# Shaping a minibinder against a bacterial rhodanese domain

The target is a bacterial rhodanese domain-containing protein. The site considered here spans several helices, an exposed strand and the loops beside them.

Target sequence: MIGGMKAWHAAGFSTERIGQMSVHELNERKSSLQVLDVRSPGEWKKGHVPGARHVYVPELGKRIGELDRNKQTAVYCGSGYRASIATSILKPQGFKELWNIPGSWEAWKKAKLPVEGADSE

The starting minibinder had 91 residues: MEEFIEEFIEVLRNFGYSKKIYAFYEPEDGIIVFLFKYNGKLYLLLIYQEEGETMFAYDVDGESFEEAIEIVKERAESNGLPYEFFEFELE

Co-folded model of the target and the binder:
Amino acid sequence: MIGGMKAWHAAGFSTERIGQMSVHELNERKSSLQVLDVRSPGEWKKGHVPGARHVYVPELGKRIGELDRNKQTAVYCGSGYRASIATSILKPQGFKELWNIPGSWEAWKKAKLPVEGADSE
Amino acid sequence: MEEFIEEFIEVLRNFGYSKKIYAFYEPEDGIIVFLFKYNGKLYLLLIYQEEGETMFAYDVDGESFEEAIEIVKERAESNGLPYEFFEFELE
């Protein structure tokens, strides 16, 4: 079936897309972005994107005040699903520049990009 | 899919929010449409999982879940969009 999303949009729903940013672009821009890791504490402790802020997705609502709504914000999780939830919740809270990261942590690791917080041994 | 729904419910449970979430699943394109309430407003969230796209729909013009559900159903049916409808109770 071609055009499923377009058909839902044509049904009269006003929609906004959440932007997508590759792991390579994230790696280049991470020092200028608010990078949010929404994975579990155990996942965080095993390694994360350098400079990322950890907010486990179930806690996001009560910790949203820790985030800067005016900074461009890239959100990642393990494979992408939790980050899609997070960006969808952040968007109506006034976060103007939100990015999902396709493949999330799995893609970051596959690309062998820098890791912070992991035991290097 | 079931895994994604579980994660979504987990997030909403922690927001201290409405006990109910409604979902419309369009199986031919793999689109999930969630209808939920946050800060007294109704929201419609569209997720196209196959391509990793997420779309956010703004506040649905309706005063209650029942009214919003009917709006979504009517619009989907009028445009020939197949869907399965689900209700989820949060504790």
């Amino acid at each position: 079936m071609i055009g499923g999303m377009k058909a839902w949009h044509a049904a009269g729903f006003s929609t906004e897309r959440i932007g997508q940013m590759s792991v390579h672009e994230l790696n280049e821009r991470k020092s200028s972005l608010q990078v949010l890791d929404v994975r579990s504490p155990g996942e965080w402790k095993k390694g994360h994107v350098p400079g990322a802020r950890h907010v486990y997705v179930p806690e996001l609502g009560k910790r949203i005040g820790e985030l800067d709504r005016n900074k461009q914000t890239a959100v990642y999780c393990g494979s992408g699903y939790r980050a899609s939830i997070a960006t969808s919740i952040l968007k109506p809270q006034g976060f103007k520049e939100l990015w999902n990261i396709p493949g999330s942590w799995e893609a970051w690791k596959k690309a062998k990009l820098p890791v912070e917080g992991a035991d290097s041994e | 899919m079931e895994e994604f729904i579980e994660e979504f419910i987990e997030v909403l449970r922690n927001f201290g929010y409405s006990k109910k979430i409604y979902a419309f699943y369009e199986p031919e394109d793999g689109i999930i449409v969630f209808l939920f309430k946050y800060n007294g407003k109704l929201y419609l969230l569209l997720i196209y999982q196959e391509e990793g796209e997420t779309m956010f729909a703004y506040d649905v013009d309706g005063e209650s879940f029942e009214e919003a559900i009917e709006i979504v159903k009517e619009r989907a049916e009028s445009n020939g969009l197949p869907y399965e409808f689900f209700e989820f109770e949060l504790e």

All structures and binding effects described here were computed, and none was measured. Each trial applied two changes to the best design so far.

## The binder's first helix and its sheet

Trial 1 made E10V/D29I, replacing acids in helix 1 and a loop. The starting design had no reliable pose from which to read contacts. The variant ranked worse and also lacked a credible placement, leaving the result unexplained.

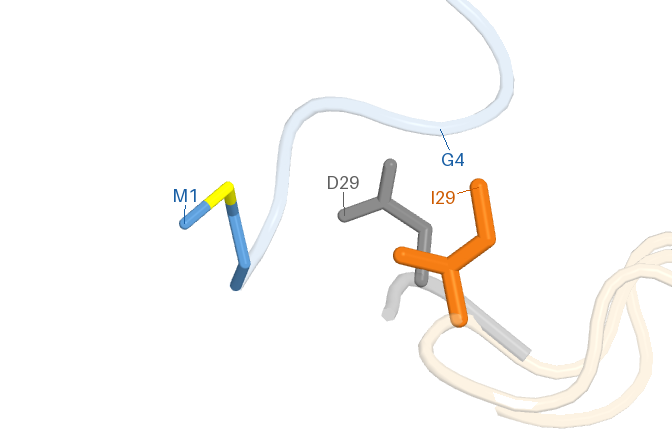
D29I near target M1 and G4, with the old side chain gray, the new one orange and target residues blue. In every panel, a dashed line is a polar contact in that particular model; the text counts only contacts that most of the models share.

Trial 2 tested F8D/Y48I, removing aromatics from helix 1 and strand 3 of the same unplaced binder. The calculation disfavored it, and again no dependable pose emerged.

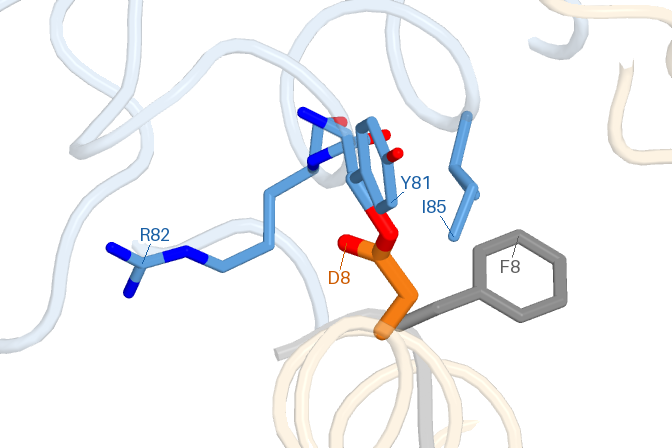
F8D with target Y81, R82 and I85, the old binder overlaid on the new pose.

Trial 3 added aromatics to helix 1 and strand 4 through L12F/M55Y, where the old contacts were likewise unknown. It ranked better and became the best design so far. A defined pose appeared, with F12 against target I89 and Y55 against target M5, T15 and R17. The rings plausibly supplied broad packing surfaces, though their contributions could not be separated.

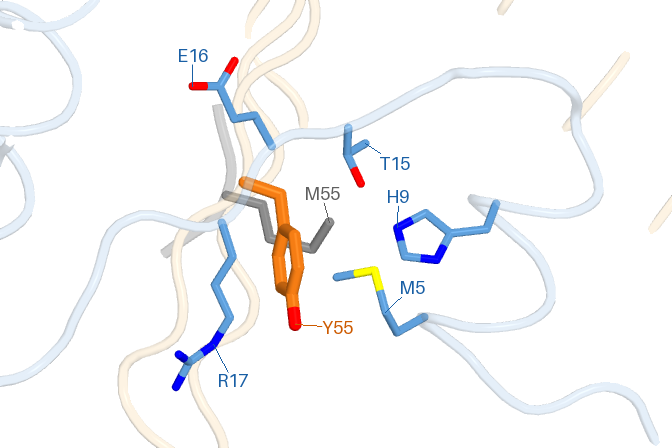
M55Y among target M5, H9, T15, E16 and R17.

Trial 4 introduced Y38V/N79F. Y38, in strand 2, had contacted target P92 and hydrogen-bonded to Q93, while N79, in helix 2, grazed target A7, A10 and A11. The ranking was essentially unchanged, and the pair was not kept. V38 retained only target P92 and F79 rested on target A7, so new packing may have offset the lost hydrogen bond.

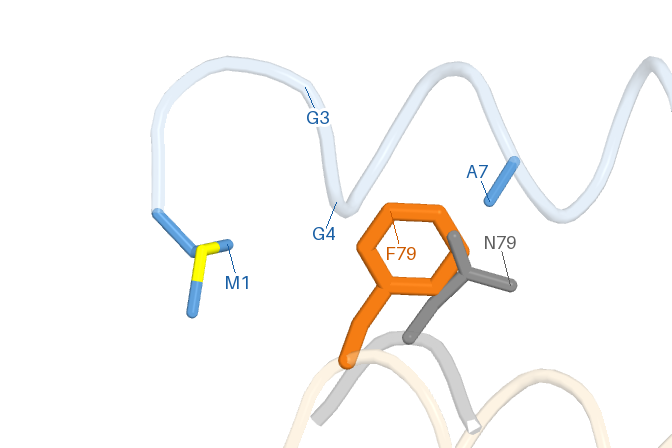
N79F with target M1, G3, G4 and A7, the old binder overlaid on the new pose.

In trial 5, V33I/T54V altered a strand 2 residue touching target W8 and a strand 4 residue paired by its backbone with target I18. The pair was predicted to stabilize the complex and was carried forward. I33 stayed on the tryptophan, while V54 kept the pairing and added packing against target S84. Replacing threonine's hydroxyl with a methyl may have suited the neighboring isoleucine.

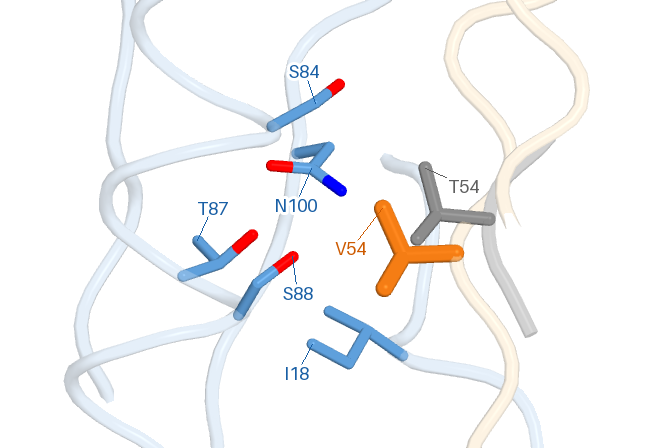
T54V beside target I18, S84, T87, S88 and N100.

## The helices and the loops around them

Trial 6 made D29E/R75M. D29 had only brushed target A7, whereas R75, in helix 2, lay against target F13 and hydrogen-bonded to the G12 backbone. The variant was far inferior by the score and had no trustworthy pose. Methionine could not supply arginine's hydrogen bond, which was one possible cause.

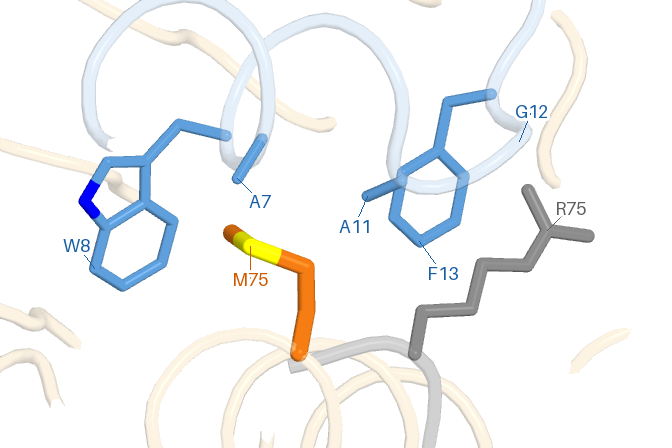
R75M near target A7, W8, A11, G12 and F13.

Trial 7 tested F4V/V54L. F4 had covered target Y81 and I85 from helix 1, and V54 had touched target I18 and S84. This design was expected to be a weaker binder. V4 scarcely reached the tyrosine, while L54 kept its contacts and extended to target N100. The missing ring may have cost more than leucine added, or the strand may have preferred β-branched valine.

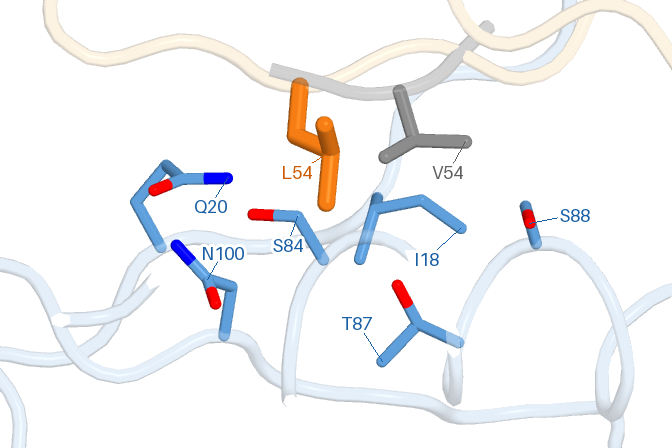
V54L with target I18, Q20, S84, T87, S88 and N100.

Trial 8 combined F15L/E51P. F15, in helix 1, had rested on target L60, G61 and I89, and the backbone of loop residue E51 had hydrogen-bonded to target Q20. The pair ranked worse. L15 only skimmed target V57 and P58, and P51 made no lasting contact. Reduced packing or proline's constrained backbone could have been responsible.

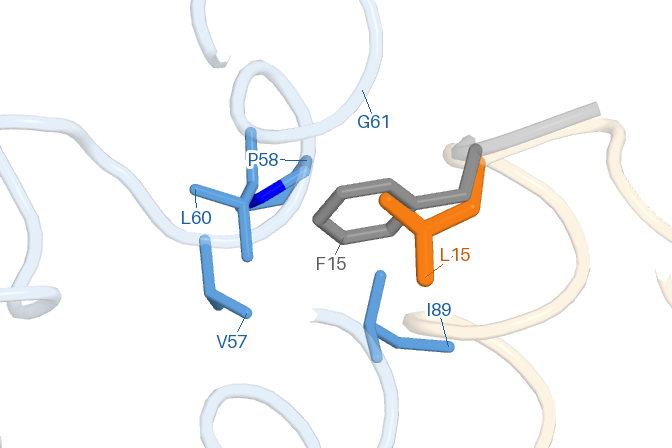
F15L with target V57, P58, L60, G61 and I89, the old binder overlaid on the new pose.

Trial 9 introduced E7R/D29W. E7, in helix 1, had lain against target Y81 and I85, while D29 was barely engaged. The changes were predicted to destabilize the complex. The binder shifted, leaving R7 on target Y81 alone and W29 on target G3 and G4. These contacts offered no clear explanation.

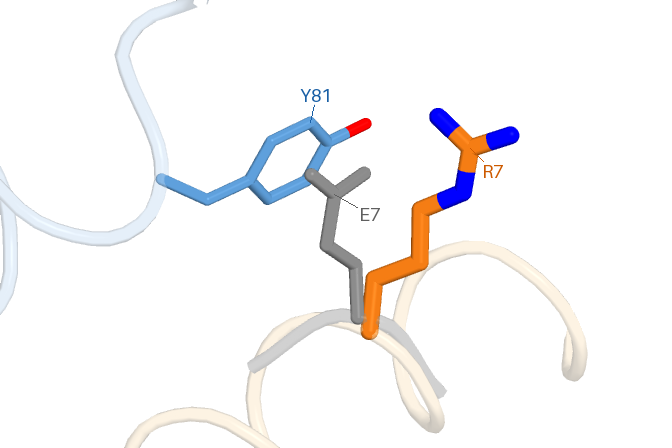
E7R beside target Y81, the old binder overlaid on the new pose.

Trial 10 made F8M/D59L. F8 had spanned target I85 and I89, and loop residue D59 had contacted target F13 and hydrogen-bonded to the S14 backbone. The calculation strongly disfavored the variant. M8 reached only target I85, and L59 only target F13. Losing a rigid ring and a polar anchor probably loosened two separate parts of the interface.

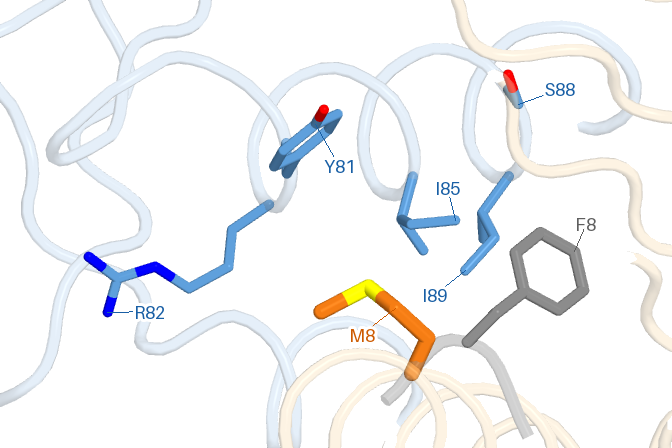
F8M among target Y81, R82, I85, S88 and I89.

## The sheet face and its neighbors

Trial 11 paired the same helix substitution with a strand 3 change, F8M/Y48L. Y48 had touched target K6 and H9, hydrogen-bonding to the histidine. This design also ranked far worse. M8 again kept only target I85, and L48 had no persistent partner. Two large declines sharing F8M suggested that the phenylalanine mattered, although it was never changed alone.

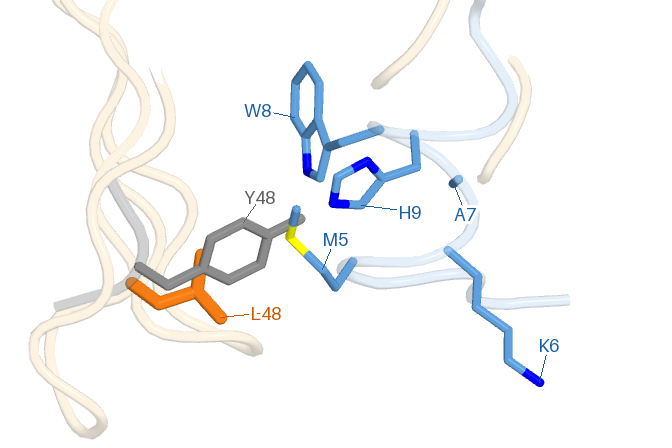
Y48L near target M5, K6, A7, W8 and H9.

Trial 12, Y48D/R75E, put acids in place of that tyrosine and the arginine bonded to target G12. It was expected to be a much weaker binder. The pose moved, D48 lost steady contact, and E75 lay against target A7 and W8. A carboxylate cannot donate a hydrogen bond to a backbone carbonyl and was probably a poor match for those nonpolar neighbors.

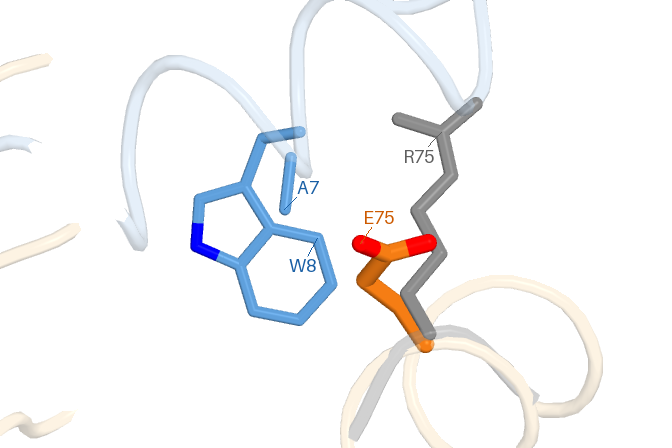
R75E with target A7 and W8, the old binder overlaid on the new pose.

Trial 13 tested V11T/Y17D. V11, in helix 1, had touched target V57, I85 and I89, and Y17, in the following loop, had packed against and hydrogen-bonded to target I89 and Q93. The variant was inferior by the score. T11 exchanged target I89 for R82, while D17 disengaged. Added polarity likely suited this hydrophobic patch poorly.

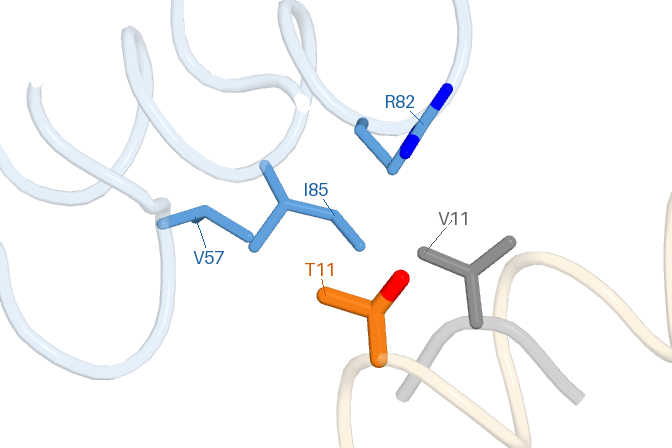
V11T with target V57, R82 and I85, the old binder overlaid on the new pose.

Trial 14 trimmed strand 4 with F56L/A57G. F56 had paired by its backbone with target E16 and contacted target I18, S88, K91 and P92, while A57 touched target F13. It ranked worse. L56 kept the pairing but packed only against target K91 and P92, and G57 grazed target S14 and T15. Glycine may have loosened the strand as well as giving up the phenylalanine contact.

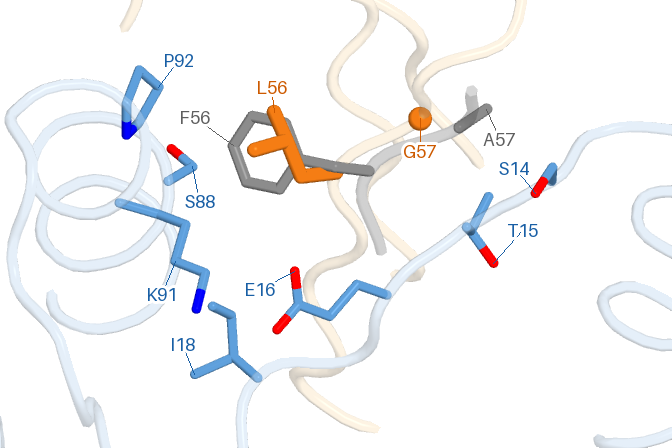
F56L and A57G with target S14, T15, E16, I18, S88, K91 and P92.

Trial 15 made F36Y/V54E. F36, in strand 2, had rested on target P92, and V54 on target I18 and S84. The pair was predicted to destabilize the complex greatly. In a shifted pose, Y36 hydrogen-bonded to target S88 and E54 to target S84 and N100, but side-chain packing on target I18 vanished. The new bonds probably failed to repay the cost of burying polar groups.

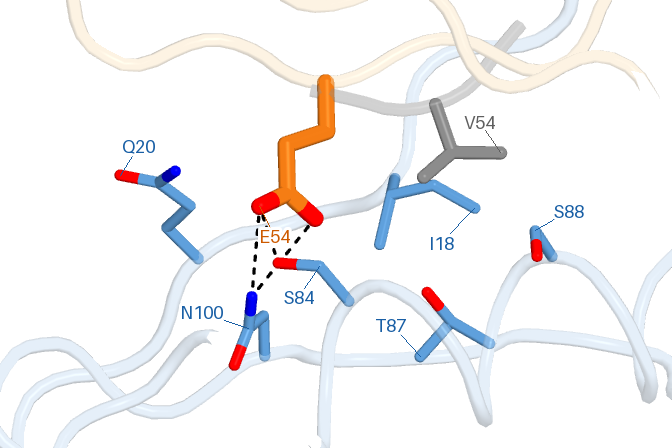
V54E among target I18, Q20, S84, T87, S88 and N100.

Trial 16 introduced Y38F/F56A, removing the hydroxyl bonded to target Q93 and the ring lying between target I18 and P92. The calculation favored it, and both changes were kept. The binder repositioned, bringing F38 onto target L60, G61 and I89, while A56 remained paired with target E16 and touched S88 and K91. Helix 1 now placed F8 on target Y81 and F12 on target I85. The smaller side chain may have let the sheet settle differently, with F38 finding a nonpolar surface.

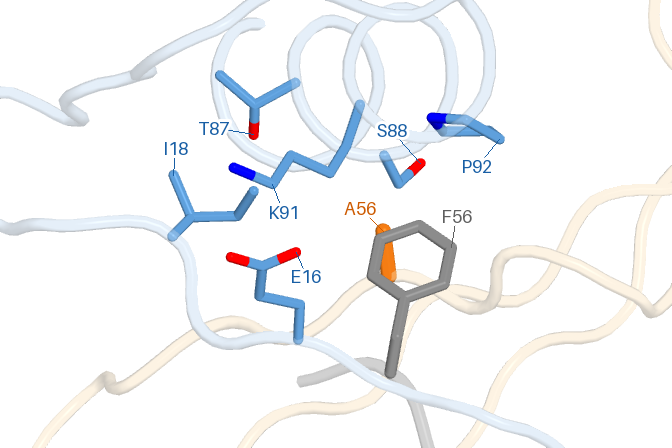
F56A with target E16, I18, T87, S88, K91 and P92.

## Helix 1 and the nearby loops

Trial 17 tested F12L/D29V, with F12 on target I85 and D29 just brushing target M5 beforehand. The variant ranked far worse, and no reliable pose remained. This fitted a role for the ring introduced in trial 3, although every trial that replaced D29 had also lost ground.

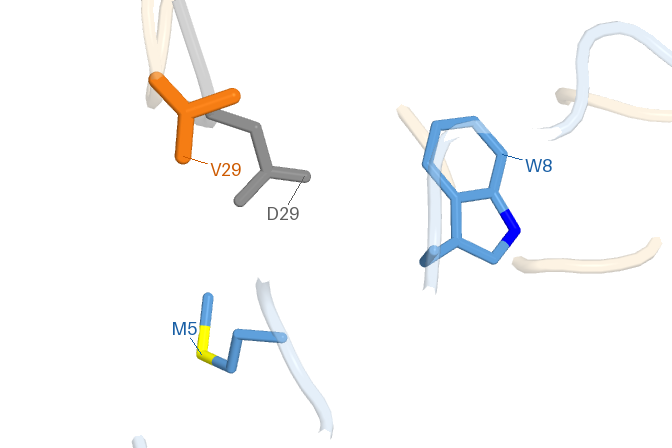
D29V near target M5 and W8, the variant overlaid on the earlier design's pose.

Trial 18 combined F15L/Y17I. F15 now lay against target Y56, V57, P58 and R82, and Y17 against target I85. The variant was far superior by the score and was adopted. L15 preserved those contacts, and I17 packed on target P58. Compact aliphatic side chains may have fitted this surface more closely. F15L had been part of a losing pair in trial 8, so its effect likely depended on the pose or the accompanying change.

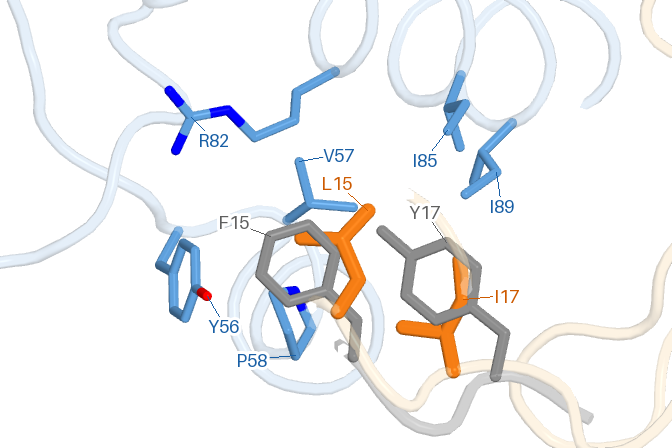
F15L and Y17I with target Y56, V57, P58, R82, I85 and I89.

## The interface as a whole

The best design overall came from trial 18 and carried L12F/F15L/Y17I/V33I/Y38F/T54V/M55Y/F56A. It ranked far better than the start, with a confidently predicted interface.

Its sequence was: MEEFIEEFIEVFRNLGISKKIYAFYEPEDGIIIFLFKFNGKLYLLLIYQEEGEVYAAYDVDGESFEEAIEIVKERAESNGLPYEFFEFELE

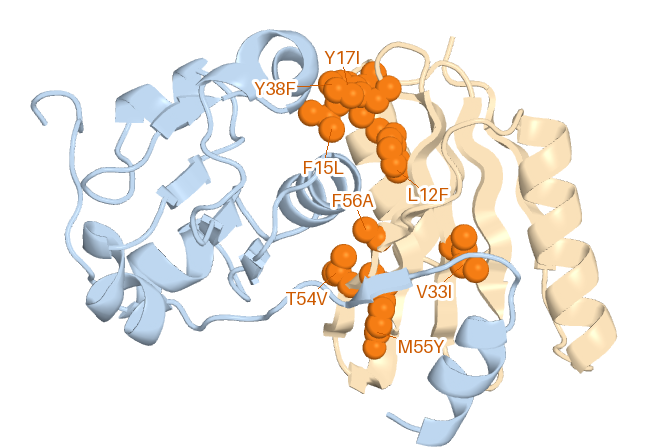
The whole final complex, with the target pale blue, the binder pale orange and side chains that differ from the start as orange spheres.

The predictions favored a binder that paired its edge strand with target S14, E16 and I18 and packed hydrophobic side chains on either side. Along that strand, they preferred valine at binder position 54, tyrosine at 55 and alanine at 56. Binder F4, F8 and F12 covered target Y81 and I85, F36 and F38 met target I89, and aliphatic L15 and I17 met target P58. Binder I33 helped cover target W8, while D59 and R75 flanked the target loop around F13.

The calculations disfavored pairs that shrank the helix 1 rings at 4, 8 or 12, put acids at 17, 48, 54 or 75, or introduced P51 or G57. Replacing D29, Y48, D59 or R75 never helped. Because all changes came in pairs, these preferences remain inferences about individual positions.